Nanobody substitutions against a Coat F domain-containing protein

The target is a Coat F domain-containing protein from Eubacteriales.

Target sequence: MMKNYANGSQMPMGLGMALAKNLDAMNYFATLSPDQQQQVINHTHVIQSKEQMQQYVQRLAENKLDLF

Starting nanobody, numbered sequentially: QVQLQESGGGLVQAGGSLRLSCAASGRIFLILFMGWYRQAPGKEREFVATILRTGFTLYADSVKGRFTISRDNAKNTVYLQMNSLKPEDTAVYYCAALVALDSSSRRDEKYDNYWGQGTQVTVSS

Backbone model:
């Protein structure tokens, strides 16, 4: 198990790159509370491919995630 | 309603550094993110870096480890420290933000994207 050495609030690289390519998803993500942002991040642990991550981010942009 | 003013661009030799600033002014209730995009001639605009209100930062792979985004909330200003510059970093750098103009509607709060006019960064070999 790798230790998390990050100081500061950086998001996982795969999620971050998908958000960077989808301004609508970035805008929606930015409107979320800190707890909601963390829930979006936490769910990425079950995502196993770049394609799945892109689909997840597209659903986020469409306000179709079932996390809230 | 909101103006983004970039500064700090210029000509620099490869391996050098520049620090860009972007100050937001106008009717601002809340800034949800501020960050940077860039566009080289003949290319599509690409993401560089952003910092969210919640503190999360995000970088494009091509700049990670070389560029650092930071902010001064008292001045509604973000900074992009660009180190180890390469000729491929040559572009117009645009400040971008997502801004709420007021708090009048909780579910219908209006957020809009704003863009600066851009600042030229030229990295010579």

All structures and binding changes here are computed predictions, not measurements.

The first variant is L32F/T50W/G55S/L58Q. In CDR1, L32 rests on target A30 and T31, while in CDR2, T50 meets target M26, G55 grazes S9 and L58 covers G16. The set is predicted to strongly disfavor binding, so the starting design remains the current lead. No reliable pose emerges; tryptophan may be too bulky at position 50, but the four substitutions cannot be separated.

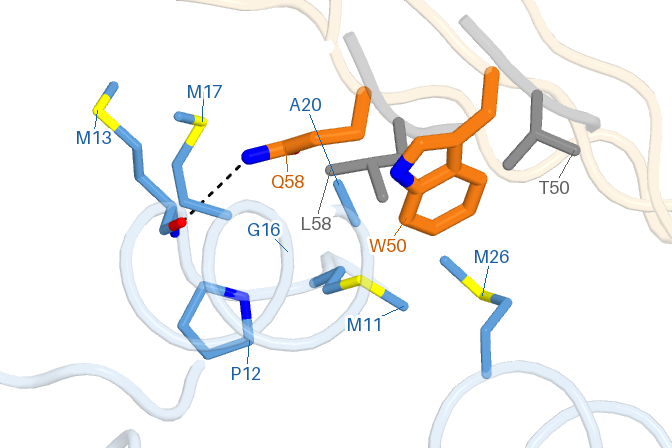
L58Q and T50W near target G16, M17, A20 and M26, with old side chains gray, new ones orange and target residues blue. Only one of the repeated predictions is pictured each time, with dashes for its possible hydrogen bonds; a bond that most other predictions lack is treated as absent in the text.

L52F changes a CDR2 leucine lying against target F29 and A30. Predicted target engagement improves, and this variant becomes the current lead. F52 keeps both contacts and adds target M11 and M26, while framework F47 also reaches M26. The larger ring probably fills this hydrophobic patch more completely.

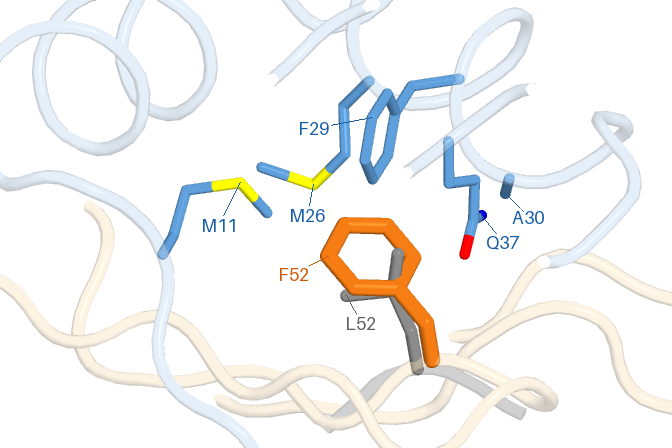
L52F among target M11, M26, F29 and A30.

I51V/F52L/F56Y/N113F removes that ring and alters I51, which has no steady contact, CDR2 F56, which touches target S9, Q37 and I41, and CDR3 N113, which hydrogen-bonds to target N27. Introducing the set is expected to lower binding sharply. The nanobody docks differently, with L52 on target M13 and M17, Y56 on M17, and F113 on L23 and M26. Losing both the ring and the hydrogen bond may undermine the earlier pose.

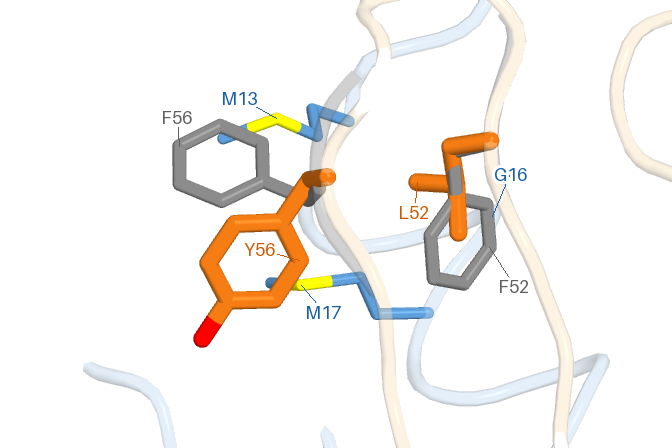
F56Y and F52L near target M13, G16 and M17, with the old binder laid onto the new pose.

In F56Y/L58I/R107G/D112Y, F56 starts on target S9, Q37 and I41, and L58 on M11 and G16. In CDR3, R107 brushes target Y28 and N63, and D112 has no stable partner. The variant is predicted to fall far short of the current lead. It has no dependable pose, so contacts cannot explain the loss.

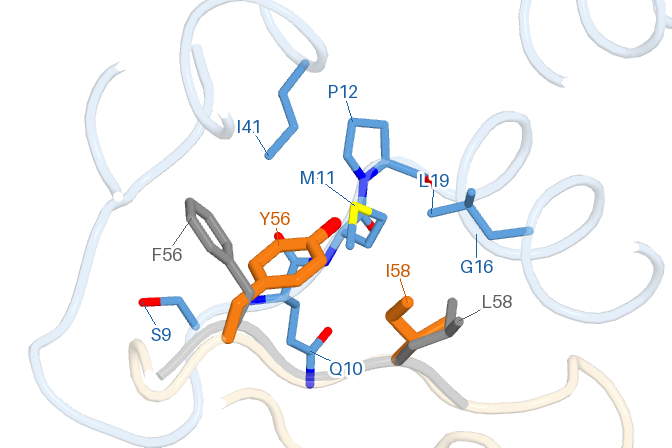
F56Y and L58I laid onto the earlier pose, near target S9, M11, G16 and I41.

F33W/T54G/F56Y/Y111D spans all three CDRs. F33 touches target M26 and N27, T54 sits against P34 and hydrogen-bonds to Q37, F56 meets S9, Q37 and I41, and Y111 rests on T31. According to the structural model, the set decreases binding. W33 adds target L23, A30 and a hydrogen bond to N27, but G54 and Y56 leave Q37, and D111 only skims T31. The lost hold on Q37 may outweigh the gains.

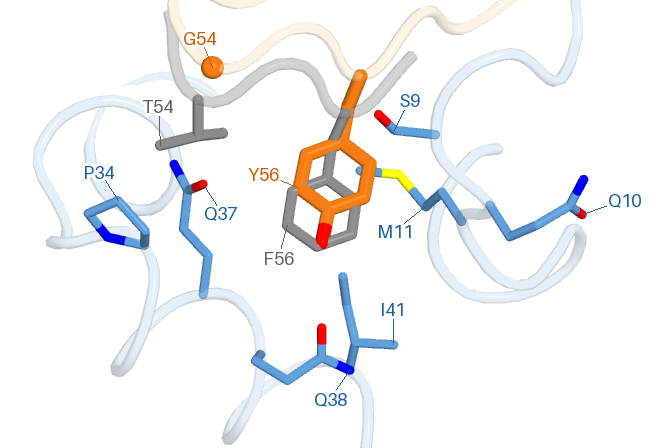
F56Y and T54G near target S9, M11, P34, Q37 and I41.

L101R/D102R replaces two CDR3 residues that make no lasting target contact. Its predicted influence on binding is neutral, and it is not carried forward. Neither arginine engages the target, which probably explains why the added charge is tolerated, though the binder's G55 backbone gains a hydrogen bond to target N7.

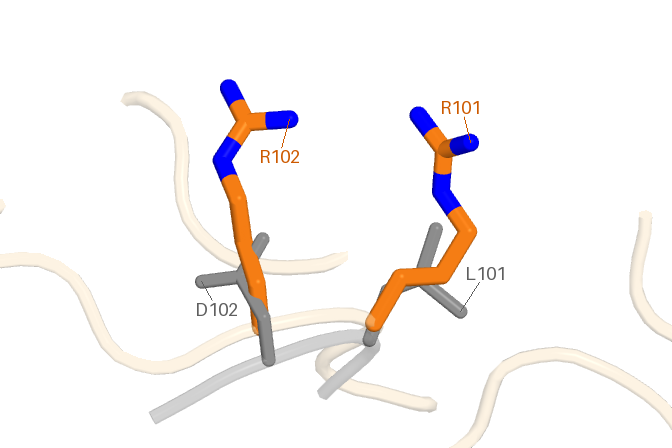
L101R and D102R, with no target residue close enough to draw.

T50D puts a carboxylate where threonine lightly touches target M26. Modelled engagement is greatly reduced relative to the current lead. No reliable pose is found; a plausible cause is the cost of burying a charge beside a hydrophobic methionine.

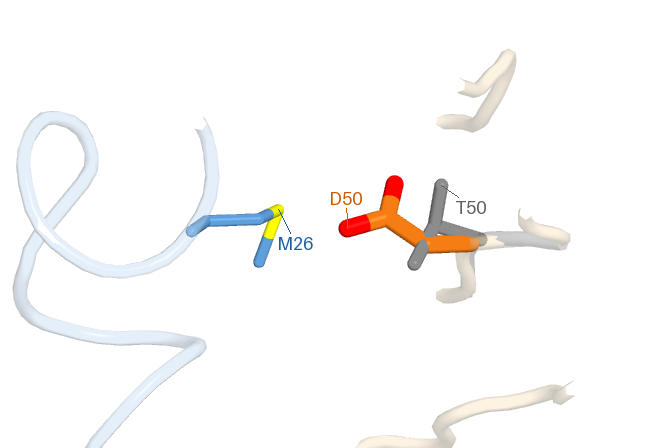
T50D laid onto the earlier pose, beside target M26.

T54G/F56Y/D108G/Y111N changes T54 and F56, which together cover target S9, P34, Q37 and I41, along with Y111 on target T31 and the noncontacting D108. Introducing it is expected to lower binding. Y56 gains a hydrogen bond to target Q38, but G54, G108 and N111 make no steady contact, and binder L32 leaves T31. Removing the threonine is again a likely contributor.

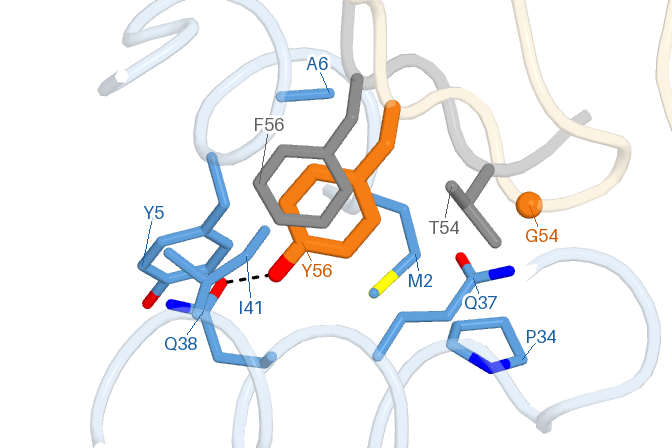
F56Y and T54G near target P34, Q37, Q38 and I41.

L58I/Y111N alters the CDR2 leucine on target M11 and G16 and the CDR3 tyrosine on target T31. The pair is predicted to outperform the current lead and takes its place. I58 additionally reaches target L19, while N111 and binder L32 only graze the target. Binder K64 now meets target M13, and R107 lies on Y28 and hydrogen-bonds to the target's A61 backbone. Isoleucine's branching may fit the hydrophobic surface better, although neither substitution is tested alone.

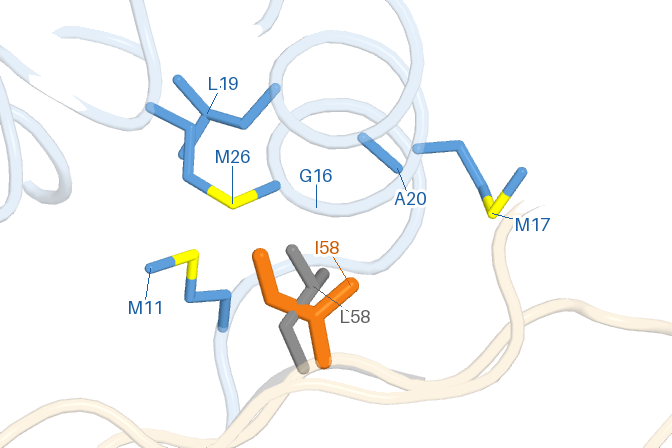
L58I near target M11, G16 and L19.

T54L replaces the threonine that touches target P34 and hydrogen-bonds to Q37. According to the structural model, it decreases binding. Leucine keeps P34 but loses Q37 altogether, suggesting that a purely hydrophobic side chain cannot stand in for the hydroxyl.

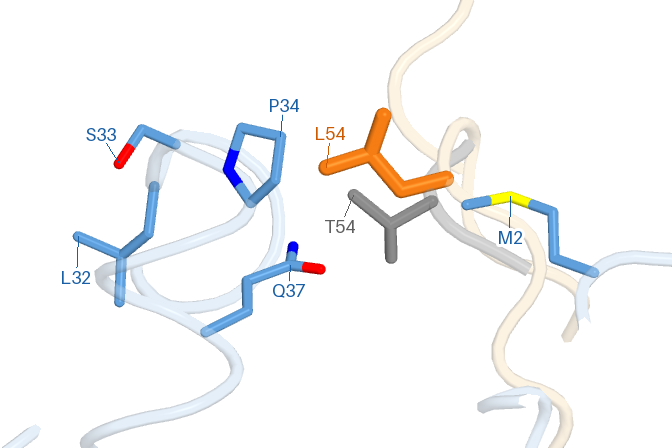
T54L beside target P34 and Q37.

In L32S/F56Y, the leucine is only brushing target A30 and T31, while the phenylalanine contacts S9, M11, Q37 and I41. The pair has a neutral predicted influence on binding and is not kept. S32 settles on target A30, and Y56 trades S9 for a hydrogen bond to Q38, while binder R107 loses its bond to A61. These changes may cancel out.

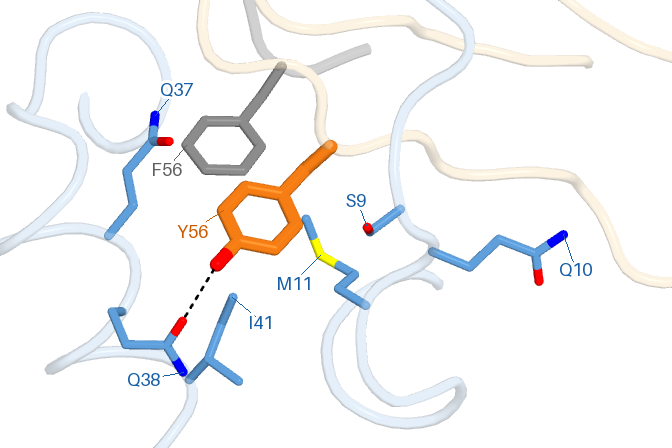
F56Y near target M11, Q37, Q38 and I41.

F33W/F56R/A100R/L101R changes F33 on target M26 and N27, F56 on S9, M11, Q37 and I41, and two CDR3 residues without steady contacts. Predicted engagement improves, making this the current lead. W33 covers target L23, M26 and A30 and hydrogen-bonds to N27. R56 lies along target F29, Q37 and I41 and hydrogen-bonds to Q37 and Q38. R100 and R101 stay unengaged, so the gain likely comes from W33, R56 or both, each combining nonpolar surface with hydrogen-bond donation.

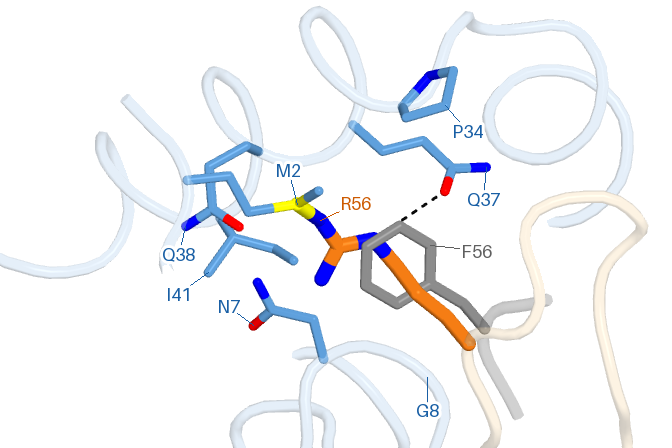
F56R near target Q37, Q38 and I41.

F52L restores leucine where the ring contacts target M26, F29 and A30. Introducing it is expected to lower binding. L52 holds only F29, and binder I58 shifts from target L19 to M26, supporting the idea that this patch needs the larger side chain.

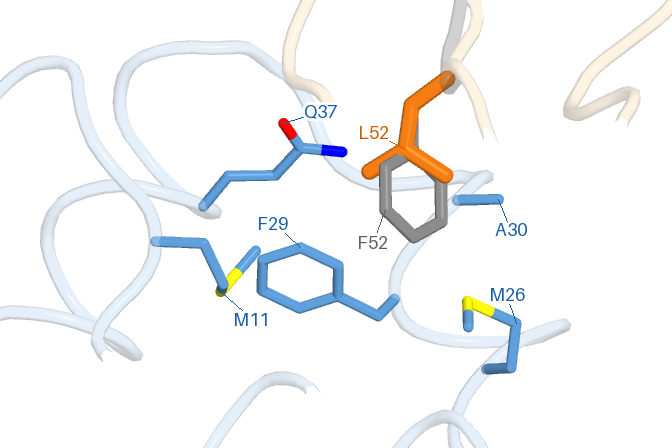
F52L among target M26, F29 and A30.

R56V/T57L/L98D/N113F replaces the arginine bonded to target Q37 and Q38, its neighbor T57, which skims S9 and M11, and two CDR3 residues: L98 against target N27, and N113, which touches L23 and bonds to N27. It is predicted to underperform the current lead by a wide margin. V56 reaches only target M11, D98 hardly meets N27, and F113 keeps only L23. New backbone hydrogen bonds from L57 to target S9 and M11 apparently cannot offset the lost side-chain bonds.

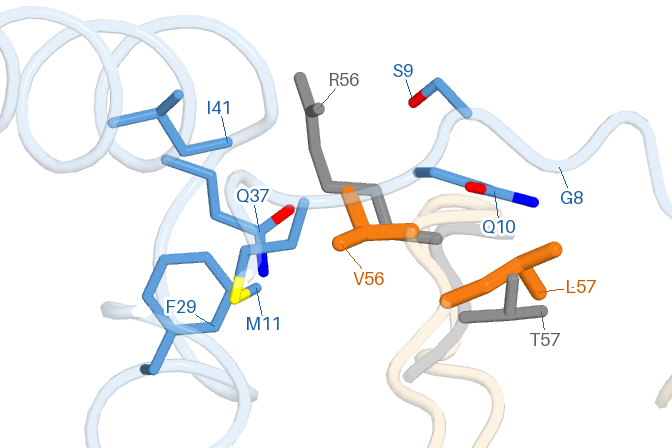
R56V and T57L near target S9, M11, F29, Q37 and I41.

L32Y places an aromatic ring where CDR1 leucine again rests on target A30 and T31. According to the structural model, binding is essentially unaffected, and leucine stays. Tyrosine touches the same two residues, so its extra bulk seems to add little.

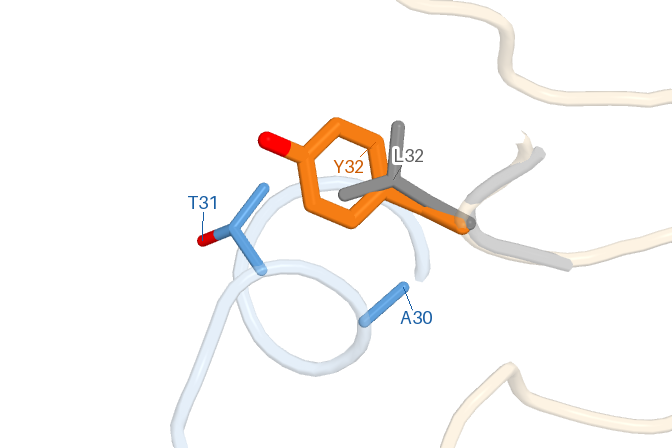
L32Y beside target A30 and T31.

M34R/T54S/R56Y/V99I changes the noncontacting M34 in CDR1 and V99 in CDR3, plus T54 on target P34 and Q37 and R56 on F29, Q37, Q38 and I41. The set is predicted to disfavor binding. S54 keeps the Q37 hydrogen bond but loses the packing, and Y56 lies on target S9, M11 and I41 without bonding to either glutamine. A looser hold on this helix may be responsible, though R34 could also disturb the nanobody's core.

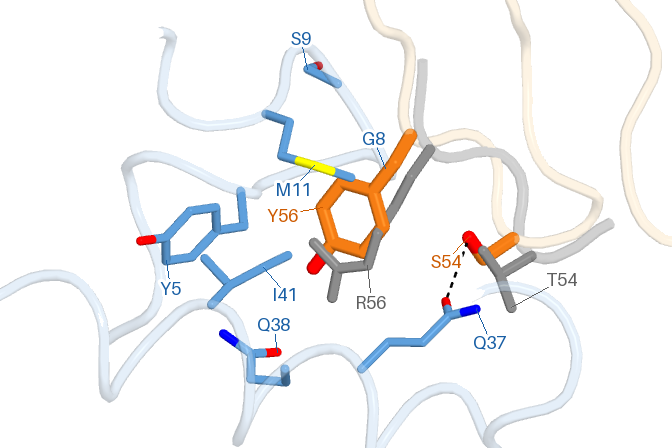
R56Y and T54S near target S9, M11, Q37, Q38 and I41.

L32I swaps the leucine on target A30 and T31 for its isomer. Modelled engagement is reduced relative to the current lead. Isoleucine touches the same residues, so the contacts do not explain the drop.

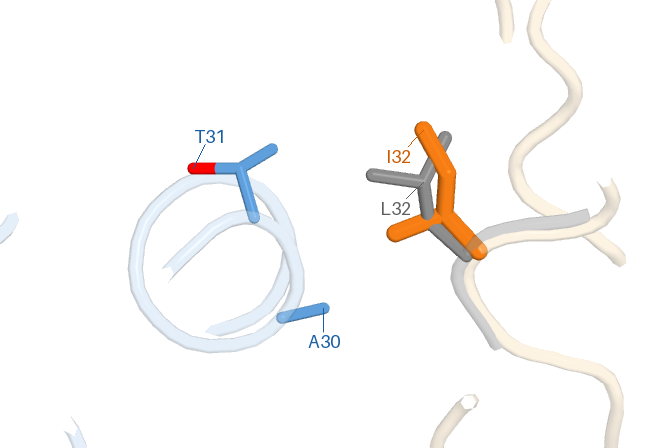
L32I beside target A30 and T31.

The best design carries F33W/L52F/F56R/L58I/A100R/L101R/Y111N. It has a confidently modelled interface and is predicted to bind far better than the starting nanobody.

Final sequence: QVQLQESGGGLVQAGGSLRLSCAASGRIFLILWMGWYRQAPGKEREFVATIFRTGRTIYADSVKGRFTISRDNAKNTVYLQMNSLKPEDTAVYYCAALVRRDSSSRRDEKNDNYWGQGTQVTVSS

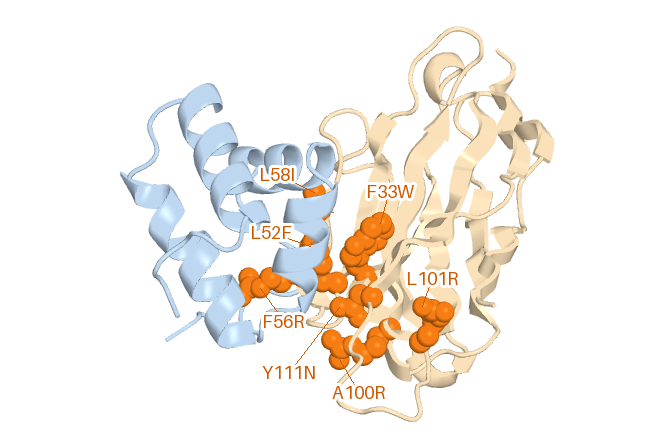
The final complex, with the target pale blue, the binder pale orange and side chains that differ from the start as orange spheres.

The predictions favor a binder that covers the target's hydrophobic helical surface and hydrogen-bonds to the amides beside it. The clearest preferences, from single substitutions, are phenylalanine at binder position 52, against target M26, F29 and A30, and threonine at 54, against P34 and Q37. Combined substitutions support tryptophan at 33 and asparagine at 113 around target L23 and N27, arginine at 56 for Q37 and Q38, and isoleucine at 58 for M11, G16 and L19.

The predictions disfavor aspartate at binder position 50, leucine at 52 or 54, and sets that strip hydrogen bonds from target N27, Q37 and Q38. Binder position 32 accepts leucine or tyrosine but fares worse with isoleucine, while 100 to 102 make no steady contact and appear to tolerate positive charge.